Nanobody replacements against a Vulcanisaeta PaREP1 family protein

Target, a PaREP1 family protein from Vulcanisaeta: MSSEEIINKARELVIKLRTAEELVRSGKLDDGIKLFREATKEAKEAKLFDNYIAIIRRVRRLINETRARQARSAAKQETKAGEGKA

Starting nanobody: QVQLQESGGGLVQAGGSLRLSCTTSGRTFLIASLSWFRQAPGEEREFVGAISRHVDSTDYADSVKGRFTISRDNAKNTFYLQMNSLKTEDTAVYYCAASRRAGLYGPEYYPYWGQGTQVTVSS

This is the structural model for those sequences.
Amino acid sequence: MSSEEIINKARELVIKLRTAEELVRSGKLDDGIKLFREATKEAKEAKLFDNYIAIIRRVRRLINETRARQARSAAKQETKAGEGKA
Amino acid sequence: QVQLQESGGGLVQAGGSLRLSCTTSGRTFLIASLSWFRQAPGEEREFVGAISRHVDSTDYADSVKGRFTISRDNAKNTFYLQMNSLKTEDTAVYYCAASRRAGLYGPEYYPYWGQGTQVTVSS
């Protein structure tokens, strides 16, 4: 891979990671997770993972927080439905 | 830094079909979202639908769901709007647009636009 090809790959990785973050924030959690996994795999294969560890950790944290928030909302809805059955 | 050009517009009878194309060029790696908008005379520009450049994720305005399909071919830097079961109210200038951001569909989030292509649906 030429120096120019490495630079272009790095730019694409940043865009993909930021795009995954934006998908999660916009309510498209599954799409965001899919893109994040693809981007981190590509970063590892290109030996660029450590170069972008800060943004990778930020996006992973957002995914985990969003999953936790959705789980709490689902549990609250199940509790309300159970109350209505009584 | 991103250029877009629509093609495929024209005159079609109600109930018919038409396929629009949008070719992207320039720094296309910046694109996260590709969208179609339309504008009828005297109306504001209306979101039609969007596709992610990176994942198989589409969204559509309620008025076109089930009738219109967006697809892309990243190798050709082209995305498409397949319009089926066309109605006279689909008559508009159709614009393709590109954004560096995902998940946002207001026209203010799209810095890059094509020139527009006319679609006219006759009864």

The site lay on a mostly helical face of the target. I15, T19, L23 and L35 formed a largely nonpolar patch, bordered by the polar and charged residues N8, R11, E12, K16, R18, E22, D31 and K34, and by K28 in a loop. Residues are numbered sequentially along each chain, without an antibody numbering scheme.

In the starting nanobody, CDR1 placed F29 against target R11 and A32 against target T19. In CDR2, H54 and V55 rested on the area around target L35, S57 hydrogen-bonded to target K28 and D31, and D59 formed a salt bridge with K28. In CDR3, R100 had a backbone hydrogen bond to target R18, while R101 and A102 engaged target E22.

All structures and outcomes here came from computational prediction, and nothing was measured in a lab. Each trial was compared with the parent, meaning the best design at that point.

1. H54F/L104R was predicted to stabilize the complex. In CDR2, H54 had touched target K16 and L35, and the phenylalanine kept these contacts while also reaching I15 and T19. A larger, nonpolar ring plausibly suited this patch better than histidine. Position 104 in CDR3 made no steady contact as either residue, and binder V55 lost its packing on target D31. The contacts pointed toward F54, but the trial did not separate the replacements. Both were carried forward.

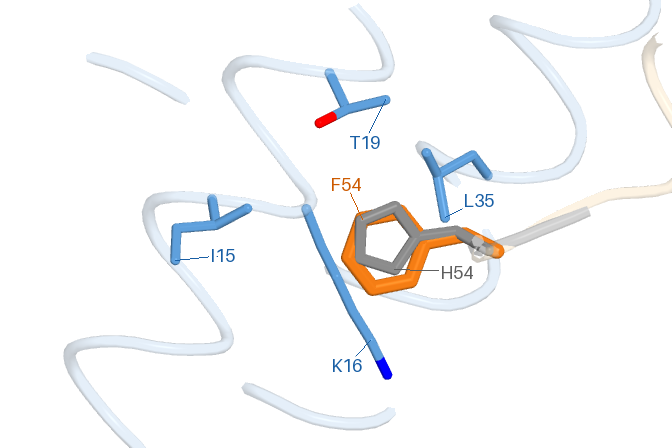
H54F beside target I15, K16, T19 and L35, with the old side chain in gray, the new one in orange and target residues in blue. The close-ups each come from a single predicted structure, whose polar contacts are dashed; a bond that most other predictions lack is treated as absent in the text.

2. F54N/S57D gave a large predicted loss. The variant could not be placed reliably on the target, so only the old contacts offered clues. Asparagine removed the ring that had covered the nonpolar patch, and aspartate put a negative charge where binder S57 had hydrogen-bonded to the acidic target D31. Either could have been responsible, and neither was kept.

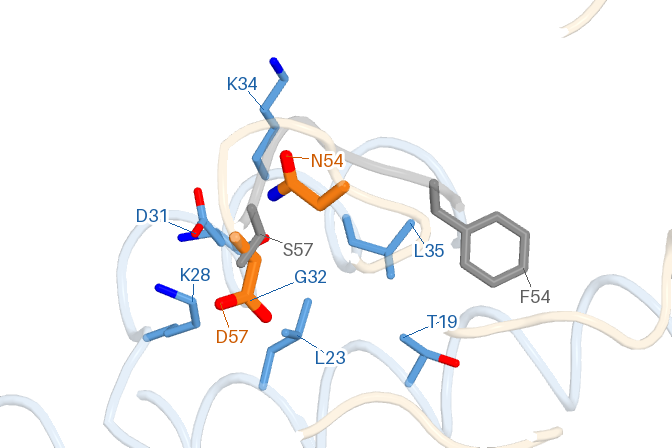
F54N/S57D laid onto the parent's pose, near target T19, L23, K28, D31, K34 and L35.

3. D59Y was predicted to diminish binding. The CDR2 aspartate had formed a salt bridge with target K28, whereas tyrosine lay against that lysine and hydrogen-bonded to target D31. Packing on D31 shifted from binder S57 to V55, and binder T58 lost a backbone hydrogen bond to K28. The new contacts apparently did not make up for the disturbance around K28, and the parent stayed as it was.

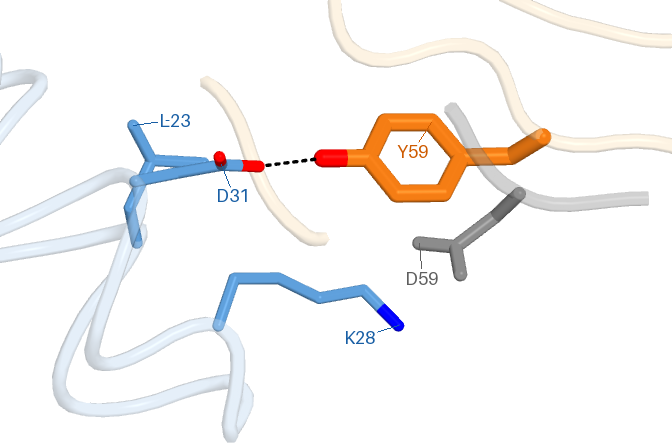
D59Y with target L23, K28 and D31.

4. F54I/A102K was predicted to destabilize the complex greatly, and no dependable pose emerged. Isoleucine is nonpolar, but its branched shape may have covered less of the patch than a flat ring. In CDR3, A102 had made a backbone hydrogen bond to target E22, and a long lysine may have been hard to fit there despite its complementary charge. The two effects could not be told apart, and the pair was dropped.

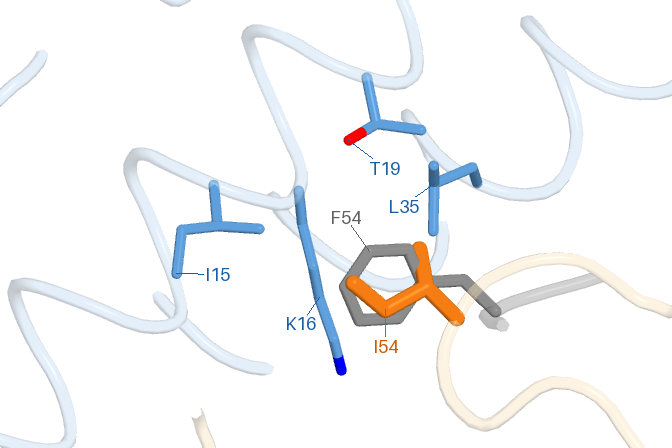
F54I with target I15, K16, T19 and L35.

5. F54L/S57R/D59E/R101K produced a large predicted loss. With the binding pose uncertain, the new contacts were unknown. The variant gave up the aromatic ring at 54 and put a bulky arginine in place of the serine that bonded to target D31. D59E and R101K preserved charge but altered the side chains that paired with target K28 and E22, respectively. No single replacement could be blamed, and none was retained.

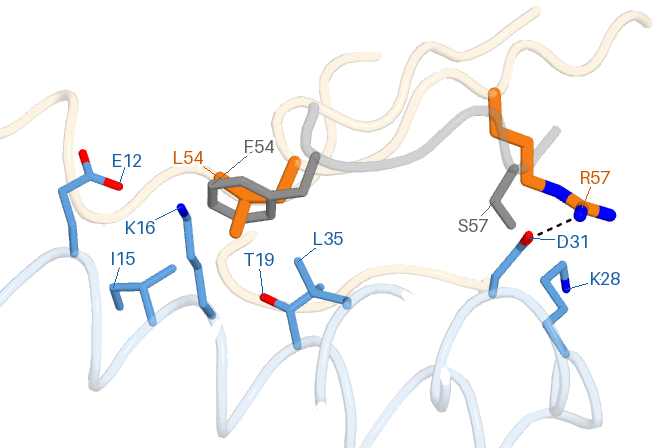
F54L/S57R among target E12, I15, K16, T19, K28, D31 and L35.

6. R101K alone was predicted to destabilize the complex. The CDR3 arginine had formed a salt bridge with target E22 and lain against target R18 despite their like charges. Lysine only grazed E22. CDR2 also lost contacts, between V55 and target K34, S57 and target D31, and T58 and target K28. Positive charge alone seemed insufficient, perhaps because the site suited arginine's longer reach and broad guanidinium group. R101 stayed.

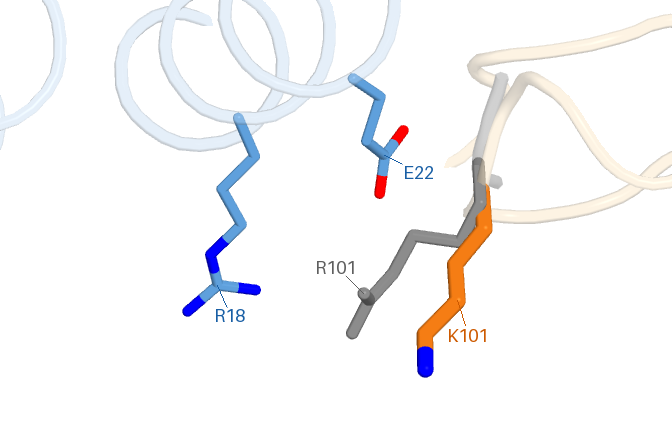
R101K with target R18 and E22.

7. F54H/G103L resulted in a predicted loss. It restored the starting histidine in CDR2 and added a side chain at a CDR3 glycine that had only brushed target S26. The modelled placement was too uncertain to show what either residue did. Poorer coverage of target I15 and T19 was one possible cause, though this trial alone could not establish it. The parent was unchanged.

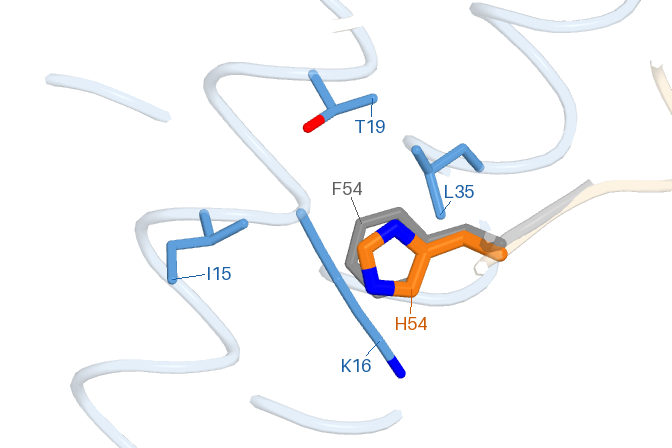
F54H with target I15, K16, T19 and L35.

8. G103L alone was predicted to boost binding. Where glycine had hardly met the target, leucine rested on target K28, probably using the nonpolar stretch of the lysine side chain. Binder A102 gained packing on target E22, while binder A32 lost its contact with target T19. Since the leucine was favorable by itself, F54H became the likely source of the loss in trial 7. G103L joined the parent.

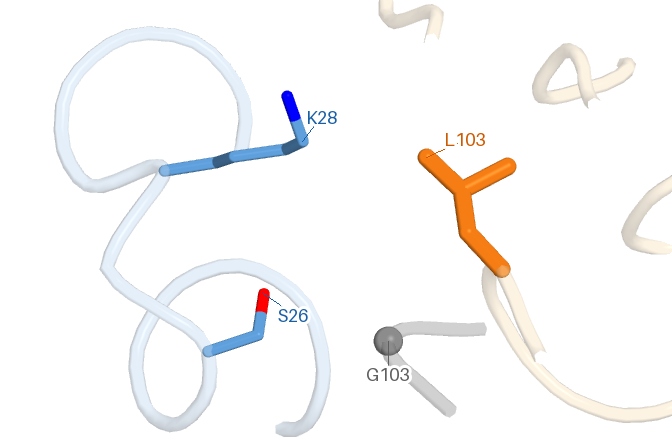
G103L with target S26 and K28.

9. T28I/S33A gave a predicted gain. Neither CDR1 position touched the target steadily before or after, so direct contacts did not explain the result. Elsewhere, binder S57 gained a hydrogen bond to target K28, and binder L103 settled against target E22 and L23 as A102 lost its packing on E22. An indirect effect on how the loops sat was possible. Both replacements were kept.

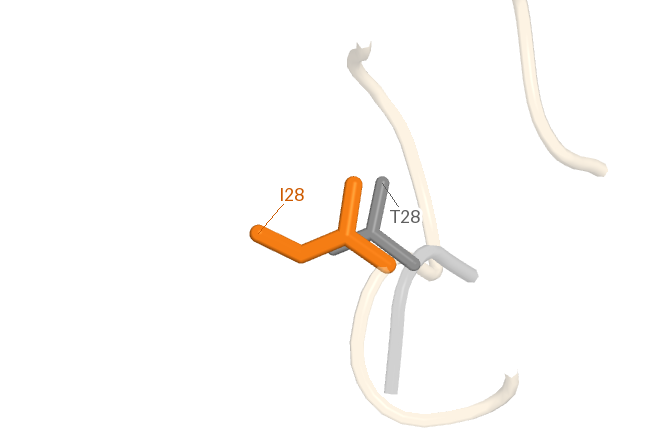
T28I, with no target residue close enough to be drawn.

10. V55D/A102H was predicted to diminish binding sharply, and the variant had no trustworthy pose. Binder V55 had lain against target K34 and L35, so aspartate would have brought a charge next to a leucine and near the acidic target D31. Histidine added bulk at 102, where the binder approached target E22 closely. As in trial 4, the larger residue at 102 came with another suspect replacement, leaving its own effect unresolved. Neither was adopted.

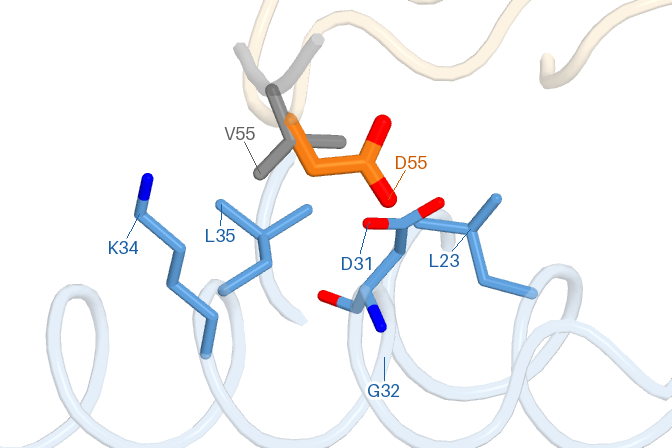
V55D laid onto the parent's pose, near target L23, D31, K34 and L35.

11. T58G led to a predicted loss. The CDR2 threonine had made a backbone hydrogen bond to target K28, and glycine held no lasting contact. Binder S57 also lost its hydrogen bond to K28, while V55 moved from target L35 to L23 and D31. Glycine can make the same backbone bonds as threonine, so its flexibility may have loosened a strand that had been well positioned. The parent kept T58.

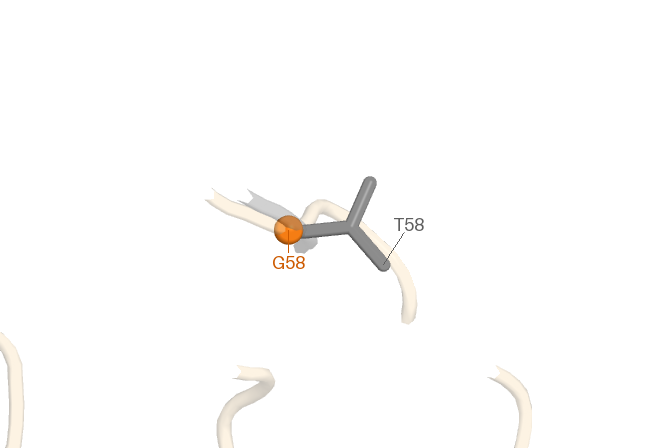
T58G, with no target residue near enough to be shown.

12. D56K/S99G/Y105R/Y109D was predicted to stabilize the complex. K56 in CDR2 made glancing contact with target D31, where the aspartate had made no steady contact, and the three CDR3 positions had none before or after. Binder V55 gained packing on D31, and S57 gained a backbone hydrogen bond to it while trading its hydrogen bond to target K28 for packing. The salt bridge from binder D59 to K28 disappeared, as did the packing of binder L103 on target E22. Reversing a negative charge near D31 may have helped, but that replacement was not isolated. All four were carried forward.

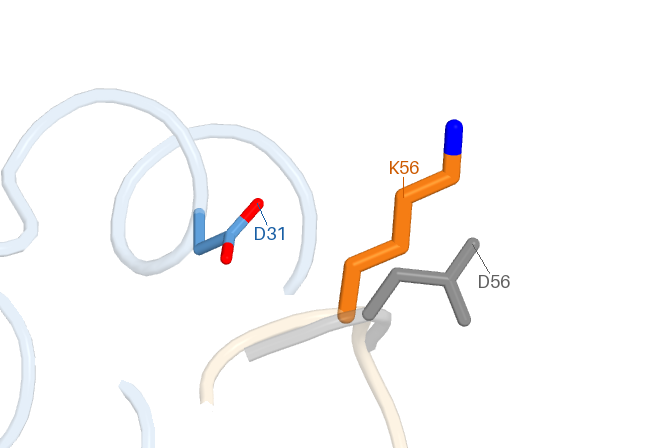
D56K with target D31.

13. F54H alone brought a large predicted loss. In this parent, phenylalanine spanned target E12, I15, K16, T19 and L35, whereas histidine reached only K16 and L35. Contacts also fell away in every loop, from F29 to target R11, T58 to target K28, and in the packing of R101 on target E22. This single replacement gave the clearest evidence for F54 and suggested that its ring helped seat the whole nanobody. F54 remained.

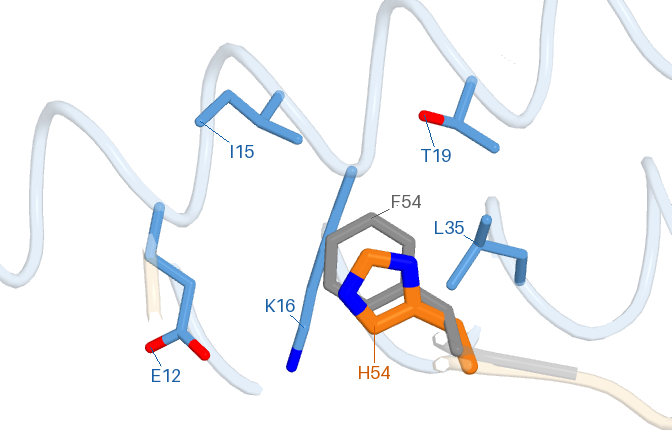
F54H with target E12, I15, K16, T19 and L35.

14. F29Y/S57H was predicted to destabilize the complex markedly. In CDR1, tyrosine preserved the phenylalanine's packing on target N8, R11 and E12 and added a hydrogen bond to R11. In CDR2, histidine still touched target K28 but lacked the serine's hydrogen bonds to target D31. Binder T58 lost its bond to K28, and packing on target L23 passed from binder A102 to V55 and L103. The broken CDR2 bonds made S57H the likelier cause, although a cost from F29Y could not be excluded. Both were discarded.

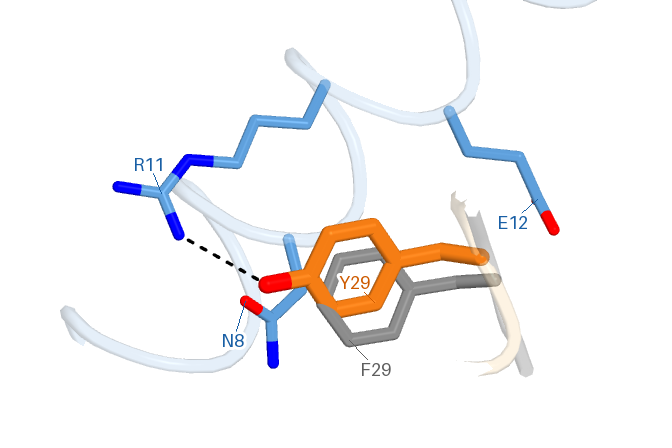
F29Y with target N8, R11 and E12.

15. F54H/R104L gave a large predicted loss. Histidine again covered only target K16 and L35. Binder R104, which had no steady contact when introduced, had by now formed a salt bridge with target E22, and leucine made no contact in its place. Binder S57 also lost its backbone hydrogen bond to target D31. Because F54H alone had already caused a large predicted loss, the contribution of R104 remained unclear. The parent stood.

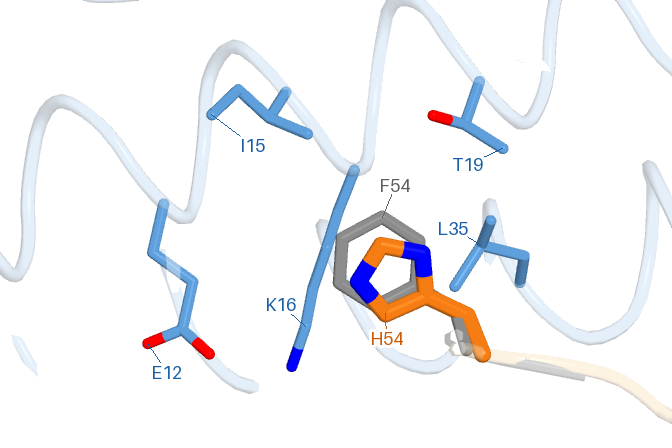
F54H against target E12, I15, K16, T19 and L35.

16. I28T/K56D/R101F/R104G was predicted to diminish binding greatly. Both CDR3 arginines had formed salt bridges with target E22, but F101 leaned on target R18 instead and G104 made no steady contact. D56 lost the lysine's light touch on target D31, and binder S57 lost its hydrogen bonds to D31 and its packing on target K28. Binder position 28 stayed out of contact. Removing positive charge near both acidic target residues was a plausible explanation, though the individual effects were unresolved. None of the replacements was kept.

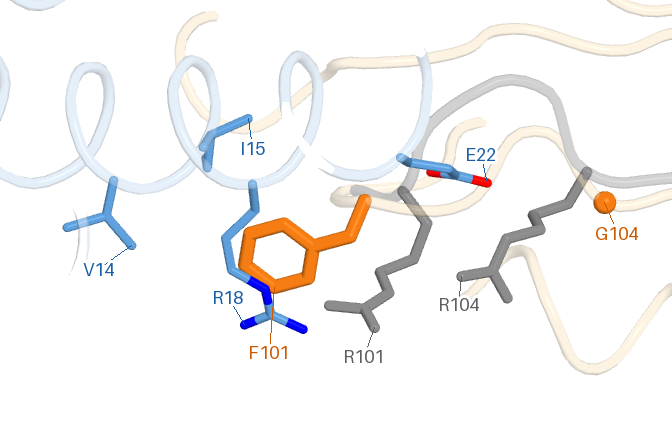
R101F/R104G with target V14, I15, R18 and E22.

The best design overall was the one from trial 12: QVQLQESGGGLVQAGGSLRLSCTTSGRIFLIAALSWFRQAPGEEREFVGAISRFVKSTDYADSVKGRFTISRDNAKNTFYLQMNSLKTEDTAVYYCAAGRRALRRGPEDYPYWGQGTQVTVSS

It carried T28I/S33A/H54F/D56K/S99G/G103L/L104R/Y105R/Y109D. Together these gave a large predicted gain over the starting nanobody, with a confidently modelled interface.

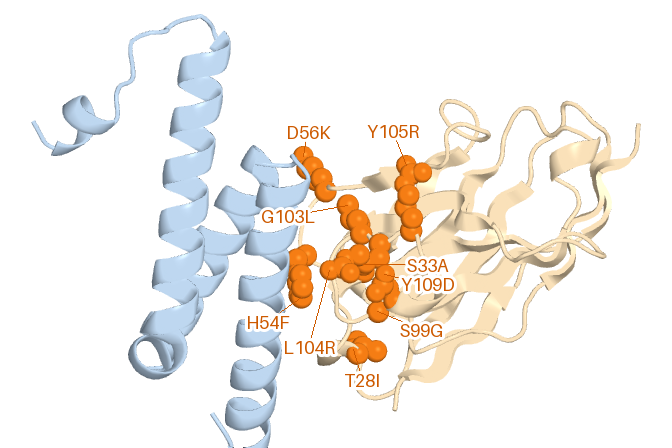
The final complex, with the target in pale blue, the binder in pale orange and side chains that differ from the start as orange spheres.

Against this target, the predictions most clearly favored phenylalanine at binder position 54, lying across target I15, K16, T19 and L35, with the nonpolar V55 beside it. Histidine was poorer, and asparagine, isoleucine and leucine appeared only in combinations with large predicted losses. Near target K28 and D31, the favored arrangement had a small hydrogen-bonding serine at 57, threonine rather than glycine at 58, and leucine at 103 against the lysine. At target E22, arginine was preferred to lysine at binder position 101, accompanied by a small A102 and by R104, whose separate value was not established. Binder F29, L30 and R53 completed the modelled interface around target N8, R11, E12 and I15.

The predictions argued against giving up F54 or R101, making position 58 flexible, or placing tyrosine at 59. Less certainly, since the replacements came in groups, they disfavored acidic residues at 55 to 57 near target D31 and bulky ones at 57 or 102. Overall, they favored a binder that covered the nonpolar patch with an aromatic ring, met target E22 with arginine, and kept CDR2 hydrogen-bonded to target K28 and D31.